Researcher: The target is a HEAT repeat domain-containing protein from Verrucomicrobiales: MSLWRREASERLPELQNIIASRLVDSPMMLWIELNIKFEKLSKSQPPPIDLLRRIWRYCEWSLQHGSPEVQTAAALGFCEHLIQTPERAALLPQIMSSADYIGLRKLMEYHHSPAEVDEWSRKLWPKRIGR

The starting design is an 87-residue minibinder: SFLLELEDGFGVDDPSVAAAFVRTDKIEIEVDRALASGDTSQRPDLLEALDDSKDYAAFVTAMAGYPADVRDALVGRAEELQDRLRA

Folding the sequences together gives this model.
């Protein structure tokens, strides 16, 4: 079993059906499936914050410790789409830090204007300077 | 496969849109296998995966600025596969 699949299974046991699916034969397919699932979960009532946070932590692992293929998969399959809908964007303060969000700026700018990325930052972390 | 030949014919170069074509093609393989075997146990999961294909295709083609033809090819194929599962 590939290191990235084992790591996903350990961090995301609730998503084993996805991780072990025949559709997931590469890191890129995994991150596409995780992005789809992240979107669905963000619209749940209530959203499962702990699971969403662990998907982000697996993204962090992928970017920091993954092979070039795994890093590319997390960046293109997930990070570029981080704020793809208002529902998932609104949850980000419960999932990551402001520093984490800022670190993904260039990836989000692939699909969003710099102004849009900055506006979300101000909405999500409004107590910056003087607080 | 036919869907991947359409991807090439459209000149798709966005990685997320290209992945949408590959994903739908992989689901088609699973649909073909399920129909050939007569095993109906996976049909609900396959139907859901195809609903996801339609939603994902609509989103990534719009974000990448592709014409509606590209979206419609992906959506139409997903609907065709769902029809086969429901027949």
């Amino acid at each position: 079993m590939s290191l990235w699949r084992r790591e996903a299974s350990e961090r995301l046991p609730e998503l084993q059906n996805i991780i072990a699916s025949r559709l997931v034969d590469s890191p890129m397919m995994l991150w596409i499936e995780l992005n789809i699932k992240f979107e669905k979960l963000s619209k749940s009532q209530p959203p499962p914050i702990d699971l969403l946070r662990r998907i982000w932590r697996y993204c962090e692992w992928s970017l920091q410790h993954g092979s070039p293929e795994v890093q590319t998969a997390a960046a293109l399959g997930f990070c570029e789409h981080l704020i793809q809908t208002p529902e998932r964007a609104a949850l980000l303060p419960q999932i990551m830090s402001s520093a984490d969000y800022i670190g993904l700026r260039k990836l989000m700018e692939y699909h969003h204007s710099p102004a849009e990325v900055d506006e979300w930052s101000r909405k999500l972390w409004p107590k910056r300077i003087g607080r | 496969s036919f869907l991947l030949e359409l991807e090439d014919g459209f000149g798709v170069d966005d990685p997320s849109v290209a992945a949408a074509f590959v994903r739908t093609d992989k689901i088609e393989i699973e649909v073909d296998r399920a129909l050939a075997s007569g095993d109906t146990s996976q049909r609900p999961d396959l139907l859901e995966a195809l609903d996801d294909s339609k939603d994902y295709a609509a989103f990534v083609t719009a974000m990448a600025g592709y014409p509606a033809d590209v979206r419609d090819a992906l959506v139409g194929r997903a609907e065709e596969l769902q029809d086969r599962l429901r027949a």

Where do they meet?

Modeller: The structures here are computed, so every effect on binding is a prediction rather than a measurement. The binder lays its second and third helices across a mostly helical site. The target's M29, I32 and I36 form a hydrophobic patch, while its R22, D25, E33 and K40 offer charged partners. The site also takes in the target's L23 and L76, and a more polar region around its H81, Q84 and H111.

Researcher: What does S16T do, in the binder's second helix?

Modeller: Predicted binding is essentially unchanged. Serine hydrogen-bonds to the target's H81, whereas threonine, with its extra methyl group, rests against the target's L76. A polar contact seems to be traded for a nonpolar one of similar worth. The starting design remains the current lead.

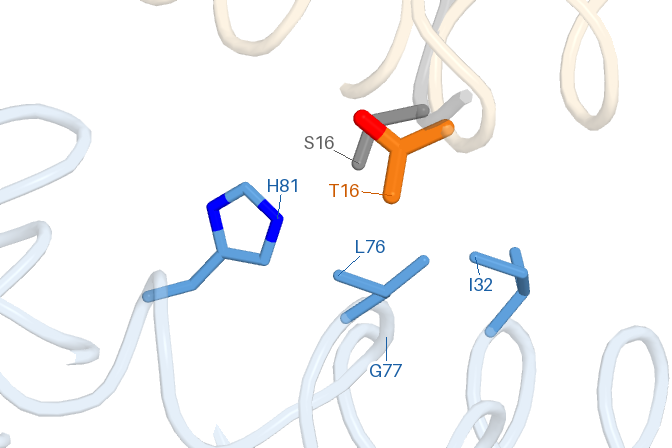
S16T near target L76 and H81, with the old side chain in gray, the new one in orange and target residues in blue. Only one of the repeated predictions is pictured each time, with dashes for its possible hydrogen bonds; the text follows the consensus of the predictions, so the two can differ.

Researcher: And E48M, in the third helix?

Modeller: That variant ranks worse. The binder's E48 forms a salt bridge with the target's K40, and methionine only grazes that lysine. It has comparable length but no negative charge, which probably accounts for the loss.

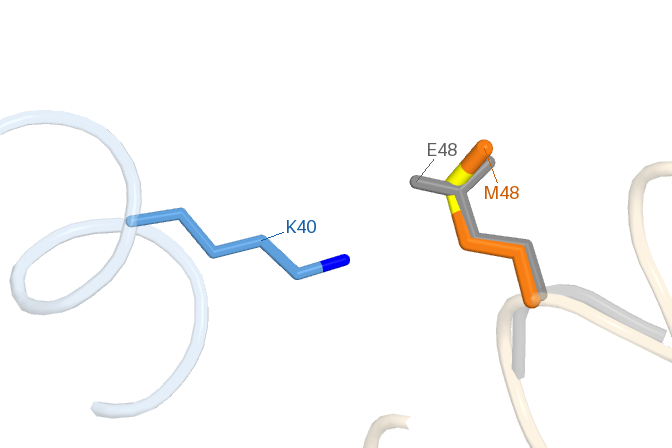
E48M beside the target's K40.

Researcher: How does Y56R fare, further along that helix?

Modeller: Predicted binding is reduced. The tyrosine lies against the target's I32 and I36, while arginine keeps only I36. A new contact between binder K26 and target D25 does not make up the difference. A broad aromatic ring likely covers these isoleucines better than a flexible, charged chain.

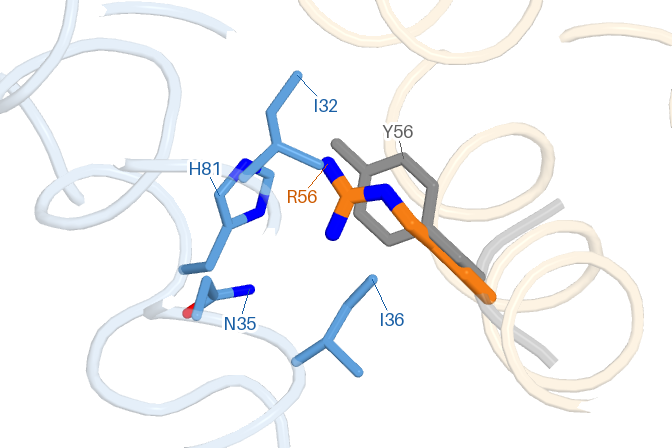
Y56R with the target's I32, N35, I36 and H81.

Researcher: What about F59R, also in the third helix?

Modeller: It ranks better and becomes the current lead. Both phenylalanine and arginine sit against the target's Q84, so the contacts alone don't explain the gain. One possibility is that arginine is more at home in these polar surroundings.

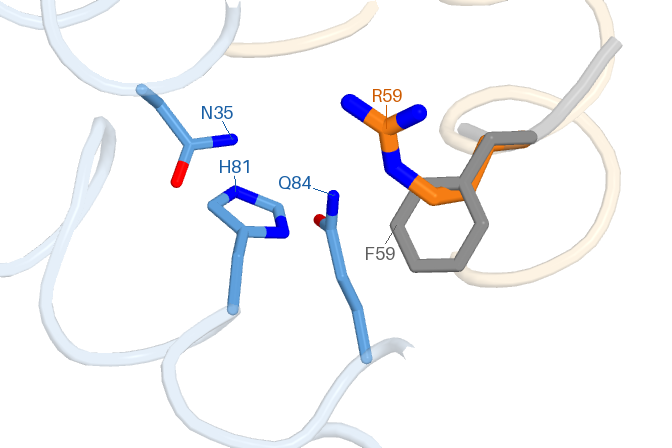
F59R near the target's N35, H81 and Q84.

Researcher: With F59R carried forward, what comes of R23N in the second helix?

Modeller: The edit is computed to be strongly unfavorable. The binder's R23 stretches over the target's M29 and I36 and forms a salt bridge with its E33. The asparagine variant cannot be placed reliably on the target, so its contacts are unknown. A short, neutral side chain would presumably lose both the reach and the charge pairing.

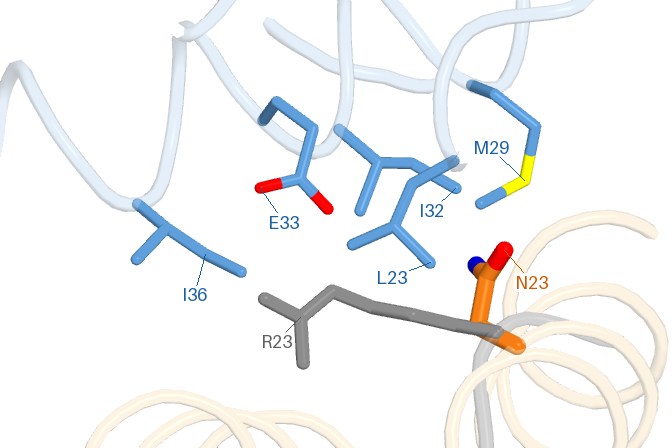
R23N, with the variant laid onto the earlier design's pose, near target M29, E33 and I36.

Researcher: Back in the third helix, what does E48Q give?

Modeller: The modelled interaction gets weaker. Glutamine has nearly the shape of glutamate, yet the salt bridge to the target's K40 gives way to a marginal contact. Together with the methionine variant, this suggests that the charge matters here, and that polarity alone is insufficient.

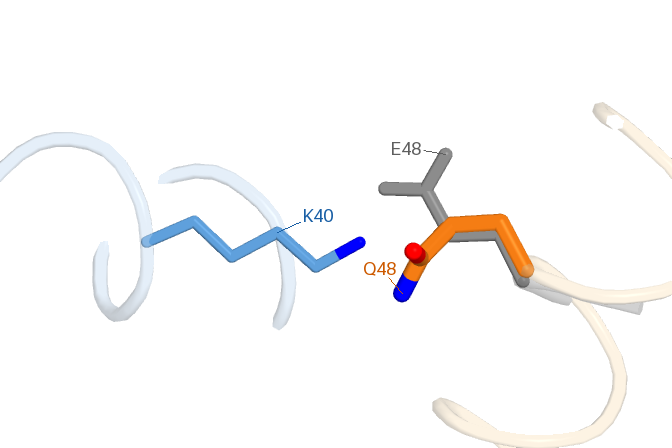
E48Q beside the target's K40.

Researcher: What happens with K26M, in the second helix?

Modeller: Predicted binding is greatly reduced. The binder's K26 touches the target's L23 and forms a salt bridge with its D25, both loop residues. With methionine, no dependable bound arrangement emerges. Methionine can mimic the hydrocarbon stem of lysine but not its charged tip, so the missing charge is the likely cause.

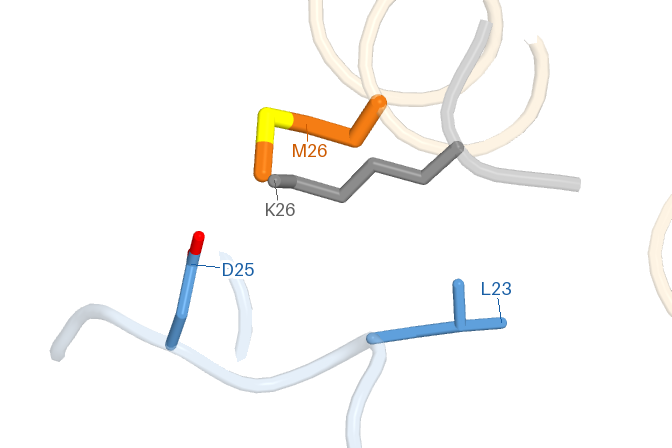
K26M with the target's L23 and D25.

Researcher: And A19W, in the same helix?

Modeller: It ranks about the same, and the current lead keeps alanine. That small side chain touches the target's I32, and tryptophan extends the contact to its M28 and M29. There appears to be room for a large ring, but the added contact brings no clear predicted benefit.

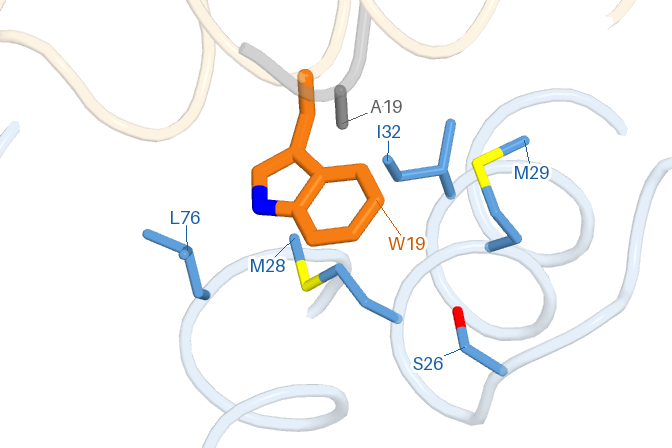
A19W among the target's M28, M29 and I32.

Researcher: What does M63E do, in the third helix?

Modeller: Predicted binding is greatly improved, and this variant becomes the current lead. Methionine simply rests against the target's H81 and H111. Glutamate keeps those contacts, reaches the target's Q84 and H112 too, and hydrogen-bonds to H81, Q84 and H112. Histidine and glutamine side chains can donate hydrogen bonds, so a carboxylate plausibly suits this cluster.

Elsewhere, binder D14 gains a hydrogen bond to target H111, and binder S16 gains one to the backbone of target L76. These may contribute, although D14 also comes near the target's E80, another negative charge.

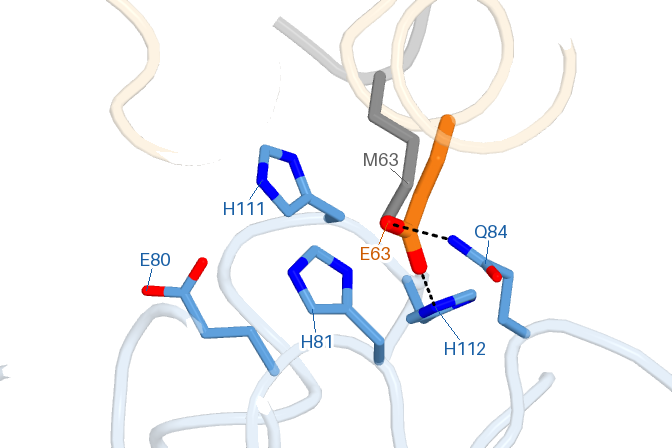
M63E among the target's H81, Q84, H111 and H112.

Researcher: On top of F59R/M63E, how does the neighboring edit A64L fare?

Modeller: The modelled interaction holds about level, so the edit is not kept. Leucine settles against the target's H111, which alanine hardly reaches, and binder S16 and R59 gain contact with target H81 and T85, respectively. However, binder E63 loses touch with H111, and the newly gained hydrogen bonds from binder D14 and S16 disappear. The gains and losses may cancel.

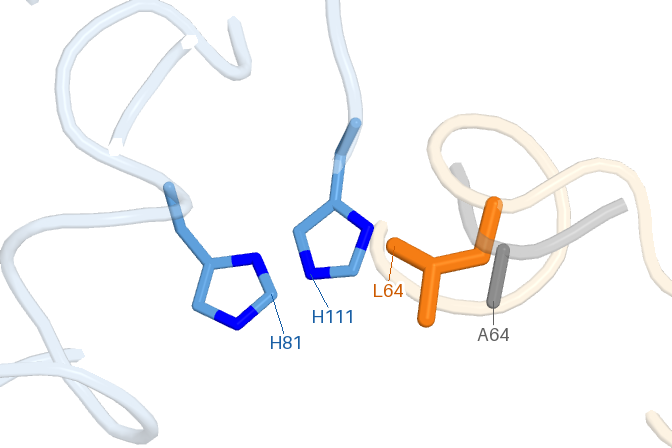
A64L near the target's H81 and H111.

Researcher: What about D52F, earlier in the third helix?

Modeller: That variant ranks far worse. The binder's D52 lies against the target's I36 and K40 and forms a salt bridge with the lysine. The phenylalanine variant's placement is too uncertain to interpret. Even with an isoleucine nearby, removing the charge, adding bulk, or both could upset the fit.

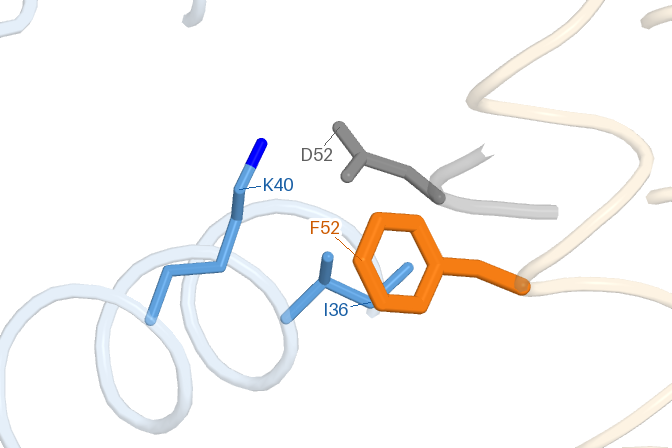
D52F with the target's I36 and K40.

Researcher: What does R59F do, restoring the original residue?

Modeller: Predicted binding is reduced. In the current lead, R59 touches the target's E39 and Q84 and hydrogen-bonds to Q84, despite the positive charge of target R88 nearby. Phenylalanine contacts the target's E39, Q84 and T85 but cannot make that bond, and binder E63 loses its own hold on Q84. Arginine is thus favored with either methionine or glutamate at 63, here perhaps because it supports the polar network.

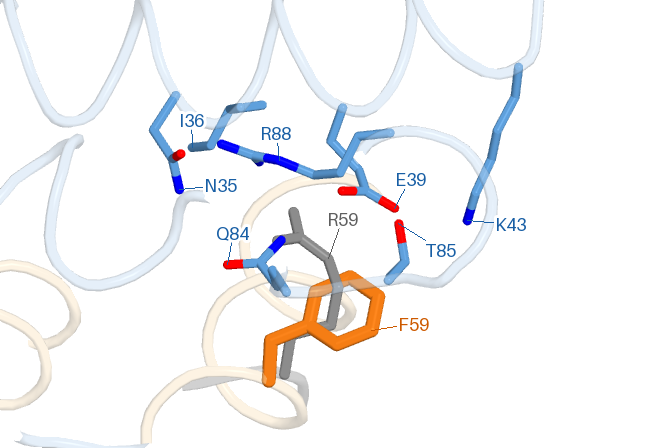
R59F near the target's E39, Q84, T85 and R88.

Researcher: How does E63P compare with the current lead?

Modeller: The modelled interaction gets much weaker. Proline touches only the target's H111, giving up the hydrogen bonds to its H81, Q84 and H112. Binder D14 and S16 also lose hydrogen bonds, to target H111 and H81 respectively. Besides lacking a carboxylate, proline has no backbone amide hydrogen and may distort the third helix.

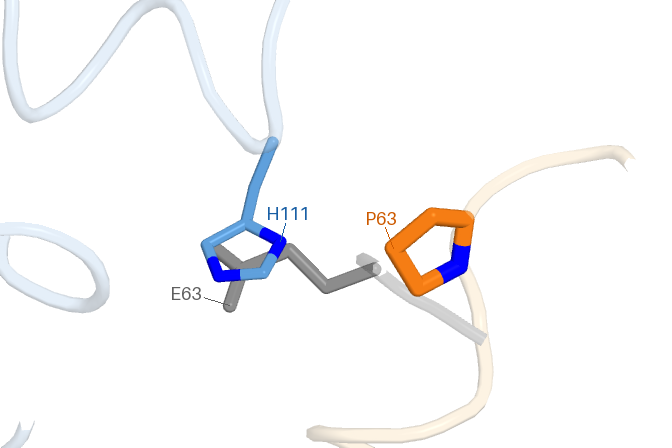
E63P beside target H111, with the old binder laid onto the new pose.

Researcher: And R23K, in the second helix?

Modeller: It ranks far worse. Lysine retains the salt bridge to the target's E33 and the contacts with its M29 and I36, but fits less closely against E33. Elsewhere, binder D14 loses its hydrogen bond to target H111 while moving away from target E80, and binder R59 leaves target E39. These modest shifts don't readily explain so large a drop. Arginine's longer reach and flat tip may matter beyond its charge.

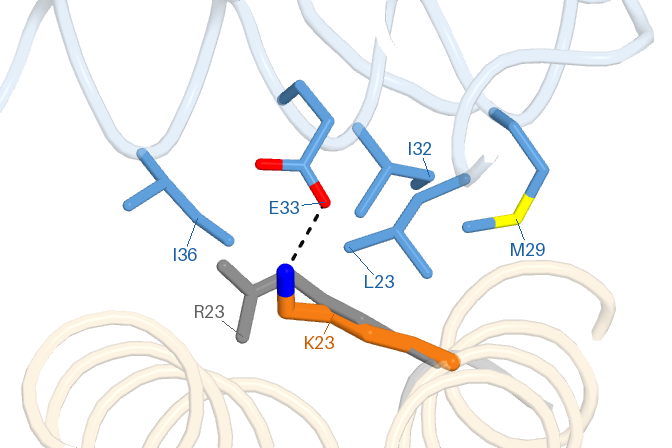
R23K with the target's M29, E33 and I36.

Researcher: What is the effect of Y56V, in the third helix?

Modeller: It is computed to be highly unfavorable. Valine keeps the tyrosine's contact with target I36 but loses target I32, as arginine does. Hydrogen bonds from binder D14 to target H111 and from binder S16 to the target's L76 backbone also go. Hydrophobicity alone seems insufficient without a shape that spans both isoleucines.

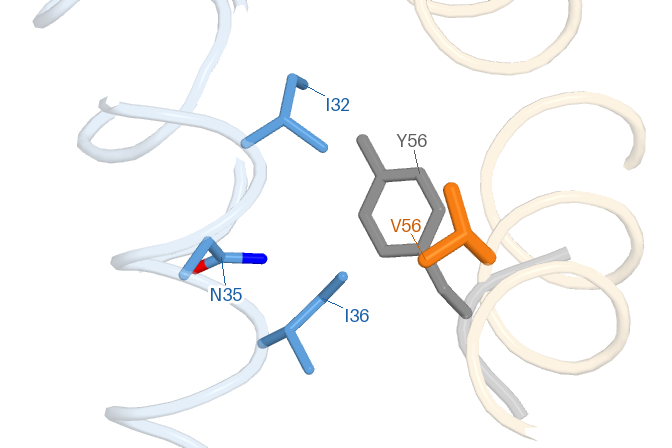
Y56V with the target's I32, N35 and I36.

Researcher: How does E63W turn out, in that same helix?

Modeller: Predicted binding is sharply reduced. Tryptophan touches the target's H81, Q84, H111 and H112, just as glutamate does, but makes none of its hydrogen bonds. The bonds from binder D14 to target H111 and binder S16 to target L76 are lost too, though binder R33 gains contact with target R22. This region appears to reward hydrogen-bond acceptors over bulk.

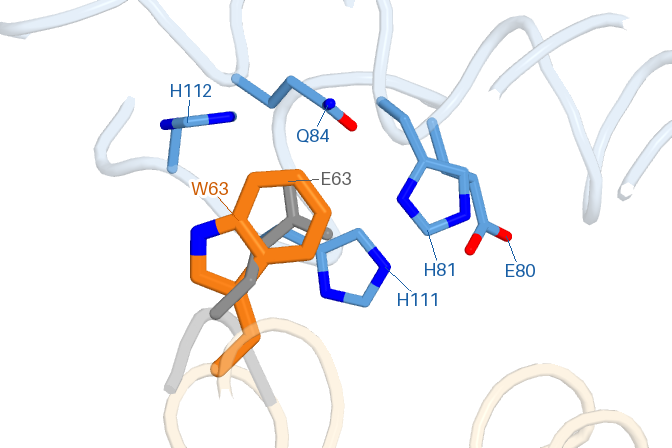
E63W among the target's H81, Q84, H111 and H112.

Researcher: Which design is best overall?

Modeller: F59R/M63E, which ranks far better than the start and has a confidently predicted interface. Its sequence is: SFLLELEDGFGVDDPSVAAAFVRTDKIEIEVDRALASGDTSQRPDLLEALDDSKDYAARVTAEAGYPADVRDALVGRAEELQDRLRA

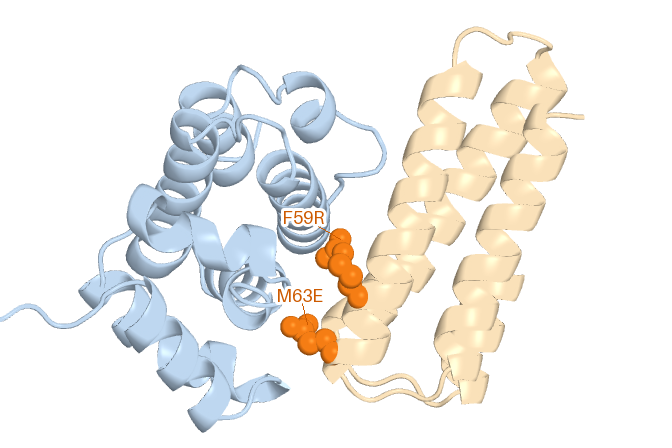
The whole final complex, with the target in pale blue, the binder in pale orange and the edited side chains R59 and E63 as orange spheres.

Researcher: So what does this target want from a binder?

Modeller: The predictions favor a covered hydrophobic patch with well-matched polar partners around it. On the binder's second helix, that means arginine at 23, lying across target M29 and I36 and pairing with E33, and lysine at 26 for target D25. Binder E30 also pairs with target R22, though no variant tests it.

On the third helix, they favor acidic residues at 48 and 52 for target K40, tyrosine at 56 across target I32 and I36, and arginine at 59 beside target Q84. Glutamate at 63, hydrogen-bonding to the target's H81, Q84 and H112, brings the largest predicted gain.

They disfavor neutralizing the salt bridges at binder positions 23, 26, 48 and 52, substituting lysine at 23, putting valine or arginine at 56, and placing proline or a large hydrophobic residue at 63. Extra nonpolar contact at binder positions 16, 19 or 64 is tolerated but leaves predicted binding about the same.